# Designing a minibinder against the ChsH2 C-terminal OB-fold domain: what each edit did

The target is the C-terminal OB-fold domain-containing protein ChsH2, whose relatives take part in bacterial breakdown of steroid side chains. The binder is an 84-residue helical minibinder.

Target sequence: MTDQGQGQSQSRTPLAQAPARSPSPYSIYLGHLREGRLAYQYSPAADKAVFFPRVLCPYTGEDCLEWRVSSGAGTVYSTSVVHPRKGDPYNVALIDCDEGFRLMSRVEGLPAADVAIGLRVRFQVHAPDAEDDDPYPVFTPAVSTPAASSPSAFTPAE

Starting binder sequence: GDDDDDEENFKMMTGIMKLINIAKDIKETGDKKALKKLKKDFQKFIKKFLKHMAKKMKSKFMSEEFEEFMDMIEELDELLEAIN

Modelled complex:
Amino acid sequence: MTDQGQGQSQSRTPLAQAPARSPSPYSIYLGHLREGRLAYQYSPAADKAVFFPRVLCPYTGEDCLEWRVSSGAGTVYSTSVVHPRKGDPYNVALIDCDEGFRLMSRVEGLPAADVAIGLRVRFQVHAPDAEDDDPYPVFTPAVSTPAASSPSAFTPAE
Amino acid sequence: GDDDDDEENFKMMTGIMKLINIAKDIKETGDKKALKKLKKDFQKFIKKFLKHMAKKMKSKFMSEEFEEFMDMIEELDELLEAIN
């Protein structure tokens, strides 16, 4: 006996509506990482990039920060090799992204000891295996560029 | 533990604050010999900082204390550029 489906929906009223909430700056940053983007913030008043996600501009104290997406291109500013008790050595570095912000990350895709100051690198997102773990940035060497392509790396004082 | 890391973080914070104060003094004096030593000491600090944070934070590198260190590293870097 199949009863007729006049299940009247008593839910014509929308479910209890939560007030719209502004996502935290960190959750906005993570949302970009999950989509493969390295987001940062920009202060128009200071004309400076701000990497660590925050509500208020650290220079003015005002809510003026604008979200931007990095090209993901950067340069190794400083680097160190970690020798764990177990496992292979790995590299950690400070990366200066071309937009003028700095972050700490691993540099992968070459031997840890071969990561040098000045190496051009490119962002990739590391998506964790567990869905409740946060993604994080890593960097790998950029596509090779012939050394002759950077005469502006010299001051012409000579 | 975390408690041992807190003491090391405090020592590192004191260390970078000292380097910043030295840079401010050099900016006034113009002492080139002291500047060279400061740059060397700063490089040593950053290497120790990177190793410590890699072990403590694994891969996230996002905390209020970590941000304070990064801000102070940037402040010292700017001071060194201004001295040139």

The site is mostly a strand surface. Target residues S78, T79, S80, V92, A93, L94 and M104 form a largely greasy patch with some small polar side chains. Y77 lies at one side, and Y26, Y29, F51, F52 and P53 make an aromatic-rich area. R54, R102 and R106 add positive charge, and D134 adds negative charge.

The starting binder covers this with helices 2, 3 and 4. Its L50 sits on the greasy patch, M62 on the aromatic area, and E67, E74 and D77 face target arginines. Everything said here about binding comes from a structure prediction model; none of it was tested in a laboratory.

## 1. L50→M + K51→Y + M53→K + K58→W

This design joined three edits in helix 2 to one in helix 3, and it came out far behind in the prediction. The starting binder stayed the best design so far. The binder's M50 kept S78, T79, A93 and L94 and picked up V92, but lost S80 and M104. Y51 gave up K51's packing on S80, while K53 still lay against M104. W58 gained a broad contact with Y90, V92, S105, R106 and Y136, which evidently did not make up for the rest. One likely cost is the charge of K53 against a greasy methionine, though the four edits can't be separated.

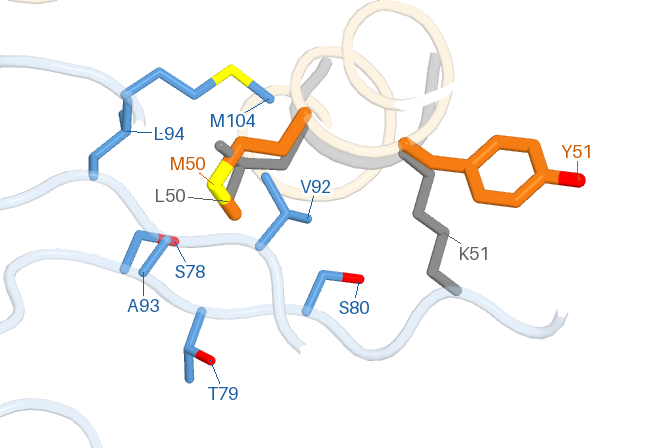
Close-up of L50→M and K51→Y, with the old side chains gray, the new ones orange and target residues S78, T79, S80, V92, A93, L94 and M104 blue. Only one of the repeated predictions is pictured each time, with dashes for its possible hydrogen bonds; the description keeps to bonds found in a majority of the models.

## 2. K47→Q + L50→G + S59→L + E64→Q

These four edits, spread over helices 2, 3 and 4, were computed to be strongly unfavorable, so the best design so far was unchanged. Before them, K47 hydrogen-bonded to the backbone of the target's T79, L50 filled the greasy patch, and S59 touched Y136; E64 had no steady contact. Afterwards the model could not place the binder with confidence, so the new contacts can't be read. Glycine has no side chain to cover the patch, which probably hurt, but the share of each edit is unknown.

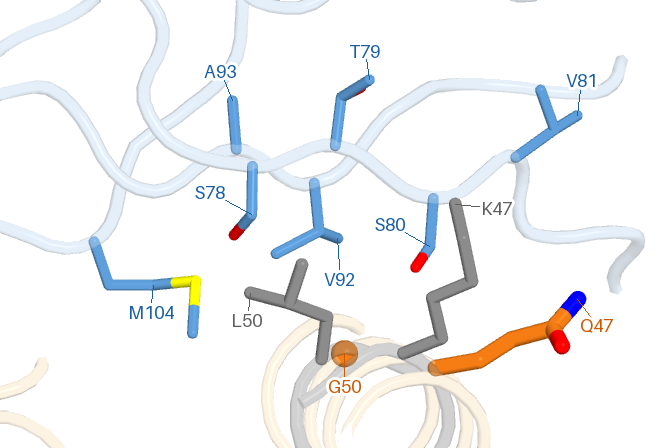
Close-up of L50→G and K47→Q, with target residues S78, T79, S80, V81, V92, A93 and M104.

## 3. F61→W

A single edit in helix 3 swapped one aromatic side chain for a larger one. It came out behind in the prediction and was not kept. The binder's F61 had packed on M104 and S105; W61 held only M104. Nearby, S59 lost Y136 and M70 lost L103. The extra bulk may have disturbed its surroundings in this version of the binder.

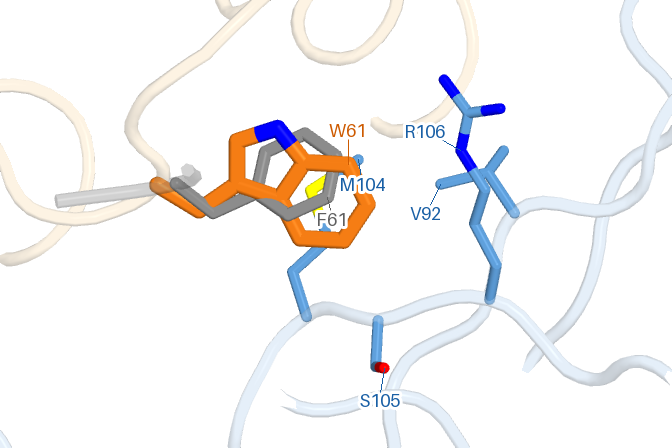
Close-up of F61→W, with target residues V92, M104, S105 and R106.

## 4. E67→L + E78→H

Two acidic side chains of helix 4 were replaced here, and the pair was computed to be unfavorable. The best design so far remained the starting binder. E67 had both packed on F52 and formed a salt bridge with the target's R54; L67 kept only the packing. E78 had paired with K48, and H78 had no steady contact. M62 also lost Y29 and F51, and M70 lost L103. Losing two negative charges opposite two positive ones is a plausible reason, shared between the edits.

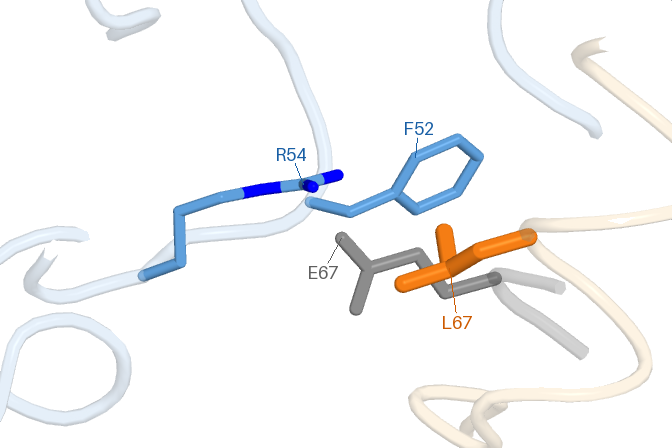
Close-up of E67→L, with target residues F52 and R54.

## 5. I46→L

This edit in helix 2 exchanged two greasy side chains of the same size but different branching. It came out ahead in the prediction and became the best design so far. I46 had packed on the target's Y77; L46 packed on Y77 and also on S78. The wider contact probably accounts for the gain, and as the only edit it can take the credit.

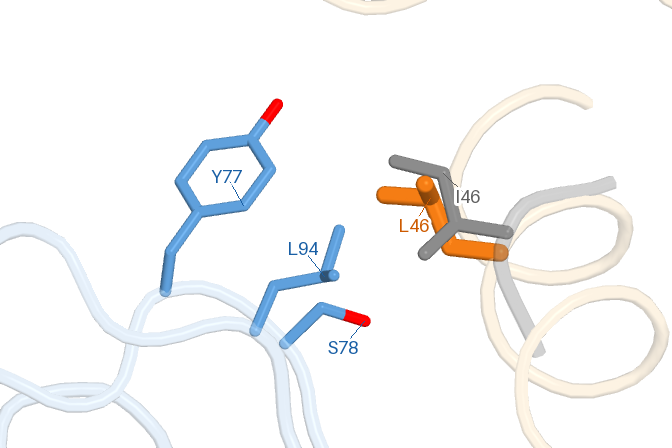
Close-up of I46→L, with target residues Y77, S78 and L94.

## 6. K58→P

Proline replaced lysine in helix 3, and the edit was computed to be unfavorable; the design with L46 was retained. Neither K58 nor P58 had a steady contact with the target. The losses were in neighbors: K60 gave up its salt bridge with D134, and F61 no longer packed on S105. Proline restricts the backbone, so a small local shift is a reasonable guess.

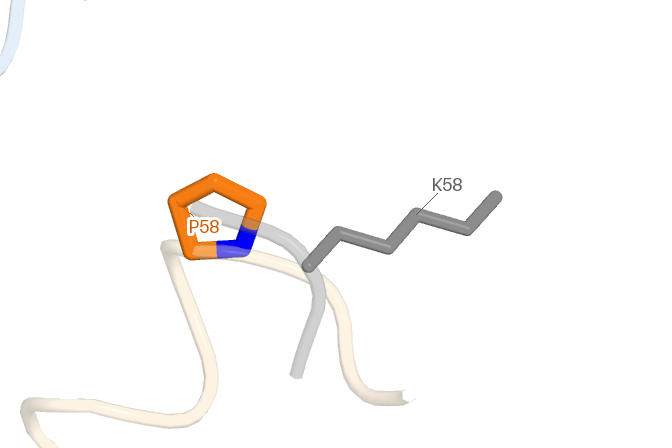
Close-up of K58→P, with the old binder laid onto the new pose and no target residue close enough to be drawn.

## 7. K60→R + E67→Q

One edit in helix 3 and one in helix 4 left the design far behind in the prediction, and both were dropped. R60 kept the positive charge of K60 but not its salt bridge with the target's D134. Q67 still packed on F52 but, being neutral, lost the salt bridge with R54. S59, F61 and F66 also lost contacts, with Y136, S105 and F52 respectively. Fewer charge pairs may explain much of the drop, without showing which edit mattered more.

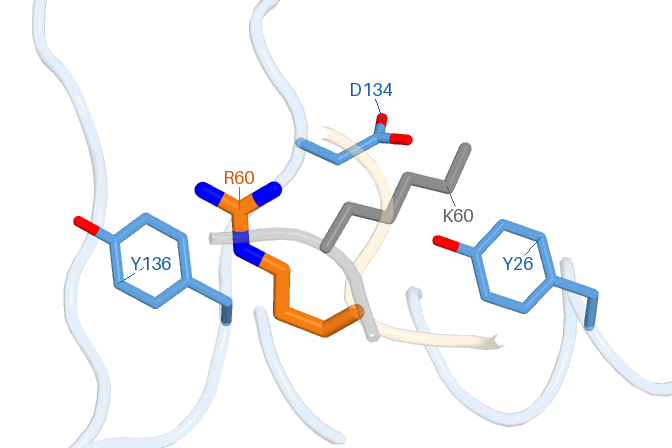
Close-up of K60→R, with target residues Y26, D134 and Y136.

## 8. K51→Q + S59→I

This pair, in helices 2 and 3, came out behind in the prediction, leaving the best design so far in place. Q51 looked good on paper: where K51 had packed on S80, it hydrogen-bonded to S80 and to the backbone of V81. I59, however, had no steady contact, whereas S59 had packed on Y136. The new hydrogen bonds evidently did not offset the pair's costs, and the contacts don't show the full reason.

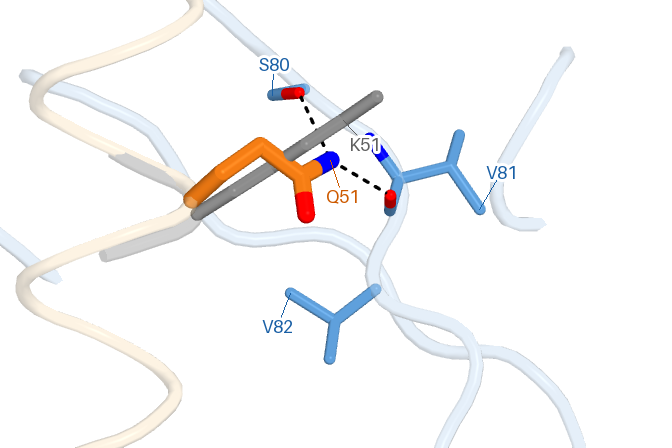
Close-up of K51→Q, with target residues S80, V81 and V82.

## 9. E64→D + F66→M

Both edits lay in helix 4, and together they were computed to be favorable, giving a new best design so far. D64, like E64, had no steady contact. M66 packed on the target's F52 and M104, just as F66 had. The changes were elsewhere: S59 hydrogen-bonded to R106, D71 formed a salt bridge with R54, and K60 exchanged its salt bridge with D134 for packing on Y136. Flexible methionine may have let the helix settle better, but the two edits were never separated.

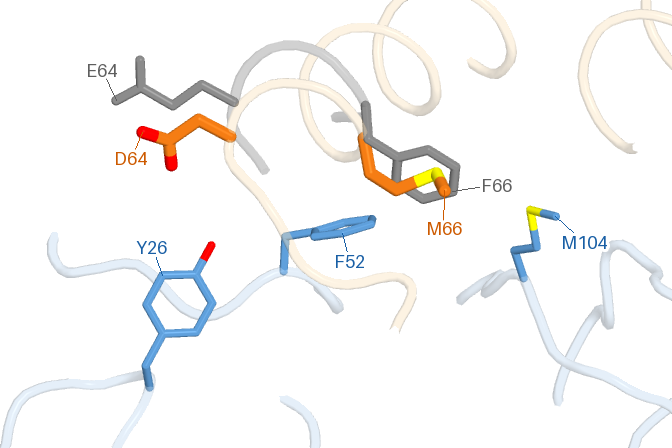
Close-up of F66→M and E64→D, with target residues Y26, F52 and M104.

## 10. F61→W

The same edit as in design 3 was now made alongside L46, D64 and M66. This time it came out level in the prediction, and it was not carried forward. W61 kept both of F61's contacts, M104 and S105. Around it, S59 lost R106 and Y136, K60 lost Y136, and K58 moved onto Y136 but close to R106, a like charge. Such mixed changes fit an even result.

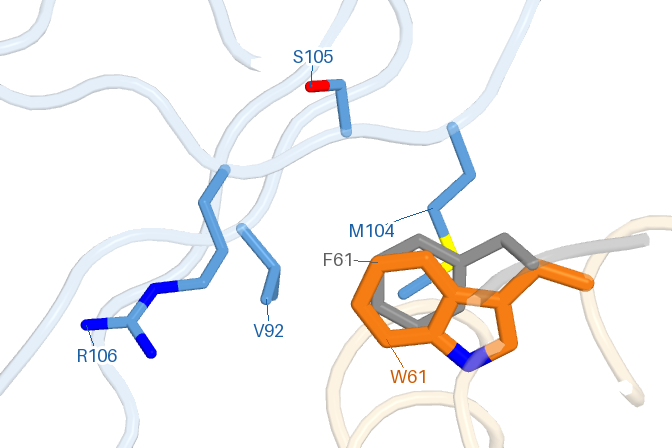
Close-up of F61→W in the later binder, with target residues V92, M104, S105 and R106.

## 11. M53→F + K58→P + S59→K + F61→W

One edit in helix 2 joined three in helix 3, two of them seen before. The set came out ahead in the prediction and became the best design so far. F53 held M104 as M53 had. W61 now reached V92 and R106 as well as M104 and S105, and P58 packed on Y136, replacing K58's backbone hydrogen bond to R106. K59 barely met Y26, so S59's contacts with R106 and Y136 were gone. Salt bridges from D71 to R54 and from E78 to K48 were lost too. The broader tryptophan contact probably outweighed these losses. F61→W and K58→P had not helped alone in earlier versions, so the gain seems to depend on the combination.

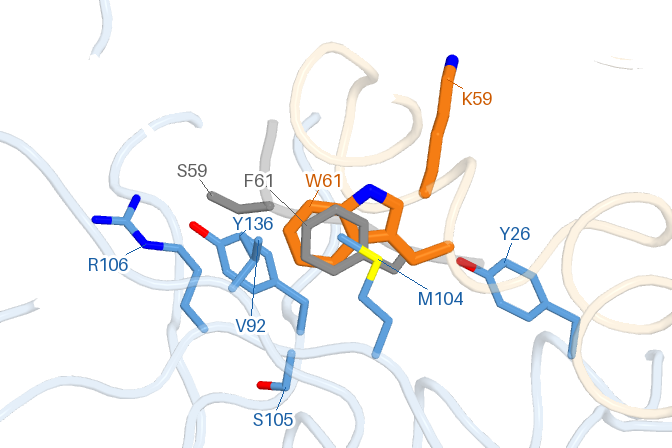
Close-up of F61→W and S59→K, with target residues Y26, V92, M104, S105, R106 and Y136.

## 12. D6→E

This edit in helix 1 kept the negative charge and lengthened the side chain slightly. It made essentially no difference in the prediction, and the best design so far kept D6. Neither residue had a steady contact with the target, which fits the flat result.

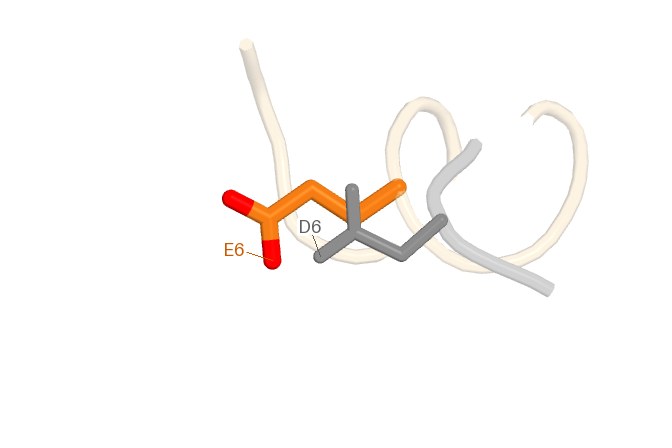
Close-up of D6→E, with no target residue close enough to be drawn.

## 13. L50→V

A single edit trimmed the side chain at the center of helix 2's contact, and it was computed to be unfavorable. By now L50 packed on S78, T79, S80, V92, A93, L94 and M104. V50 kept S80, V92, L94 and M104 only. K47 also lost its hydrogen bond to the backbone of T79, and K51 lost S80. E78 regained its salt bridge with K48, but that was not enough. Valine is greasy but smaller, so it likely covers less of the patch.

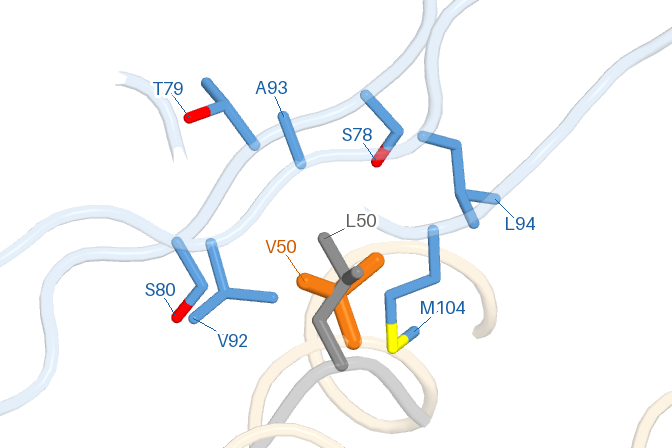
Close-up of L50→V, with target residues S78, T79, S80, V92, A93, L94 and M104.

## 14. F42→Q + L50→A + E67→D + E74→F

Two edits in helix 2 and two in helix 4 put this design far behind in the prediction, and none was kept. Three of the new side chains had reasonable contacts: Q42 hydrogen-bonded to Y77, D67 kept both F52 and the salt bridge with R54, and F74 packed on R102. A50, though, only grazed S80, V92 and M104. K47 lost the T79 backbone, and W61 lost V92. The hole left by alanine is a likely contributor, but this set alone can't prove it.

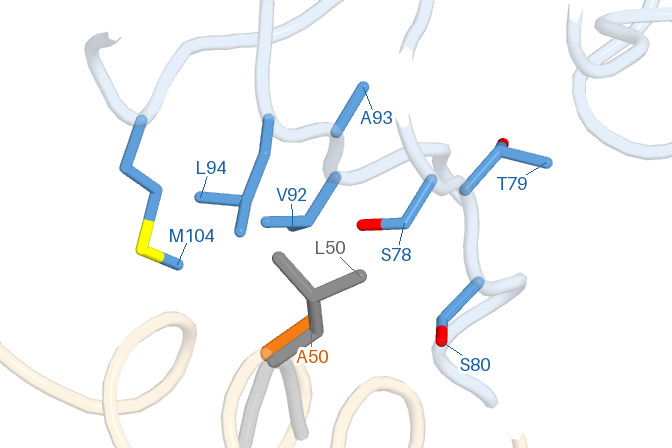
Close-up of L50→A in the four-edit design, with target residues S78, T79, S80, V92, A93, L94 and M104.

## 15. L50→A

Here the alanine edit stood alone, and it still came out behind in the prediction, though by less than the set of four. A50 again only grazed S80, V92 and M104, and K51 lost S80. A54 gained packing on V82. Alanine is probably too small to fill the space leucine occupied.

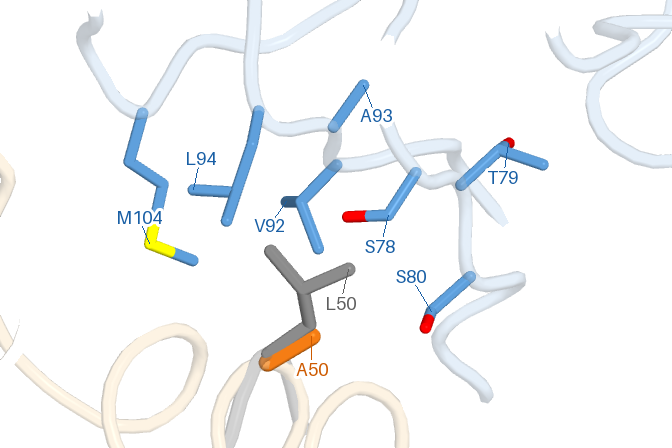
Close-up of L50→A as a single edit, with target residues S78, T79, S80, V92, A93, L94 and M104.

## 16. F42→A + L46→H + L50→F + A54→V

Four edits along helix 2 were computed to be strongly unfavorable, and the best design so far was again unchanged. Before them, L46 packed on Y77 and S78, L50 on the greasy patch, and A54 on V92, while F42 barely met Y77. Afterwards the model had no placement it trusted, so no new contacts can be read. Polar histidine at 46 and bulkier side chains at 50 and 54 may all have fitted poorly; the result doesn't say which.

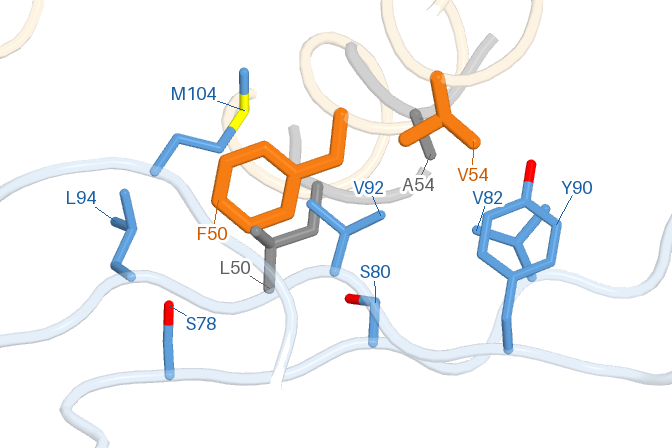
Close-up of L50→F and A54→V, with target residues S78, S80, V82, Y90, V92, L94 and M104.

## The best design overall

The design from section 11 finished as the best. It carries I46→L, M53→F, K58→P, S59→K, F61→W, E64→D and F66→M, and is predicted to bind far better than the starting binder, with a confidently modelled interface.

Final binder sequence: GDDDDDEENFKMMTGIMKLINIAKDIKETGDKKALKKLKKDFQKFLKKFLKHFAKKMPKKWMSDEMEEFMDMIEELDELLEAIN

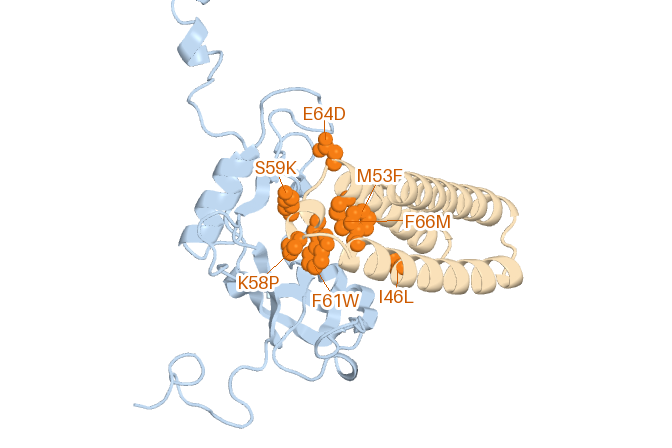
The whole final complex, with the target pale blue, the binder pale orange and the side chains that differ from the start shown as orange spheres.

## What this target wants from a binder

The predictions favor a greasy helix 2 with leucine at its center. L50 covers the patch from S78 to M104, and every replacement tried there came out behind; valine and alanine did so as single edits, so size matters as well as greasiness. Leucine is also favored at 46, against Y77 and S78. K47 is worth keeping for the T79 backbone, though its replacement was tested only among other edits.

Around M104, the predictions favor large greasy side chains: F53, W61 and M66 all pack there in the final design. Tryptophan at 61 depends on its surroundings, having come out behind, level and then ahead as part of a set. Proline at 58 also did well only in that set.

At the edges, acids suit the target's arginines. E67 pairs with R54 and D77 with R102. Sets that removed the charge at 67 came out behind, though always with another edit present, and D77 was never varied. M62, on the aromatic area, was not varied either, so keeping it is a cautious choice, not a tested one.

What to avoid is a small side chain at 50, and probably polar or charged ones facing the greasy patch. A new contact is not enough by itself: W58 and Q51 both gained some in designs that still came out behind.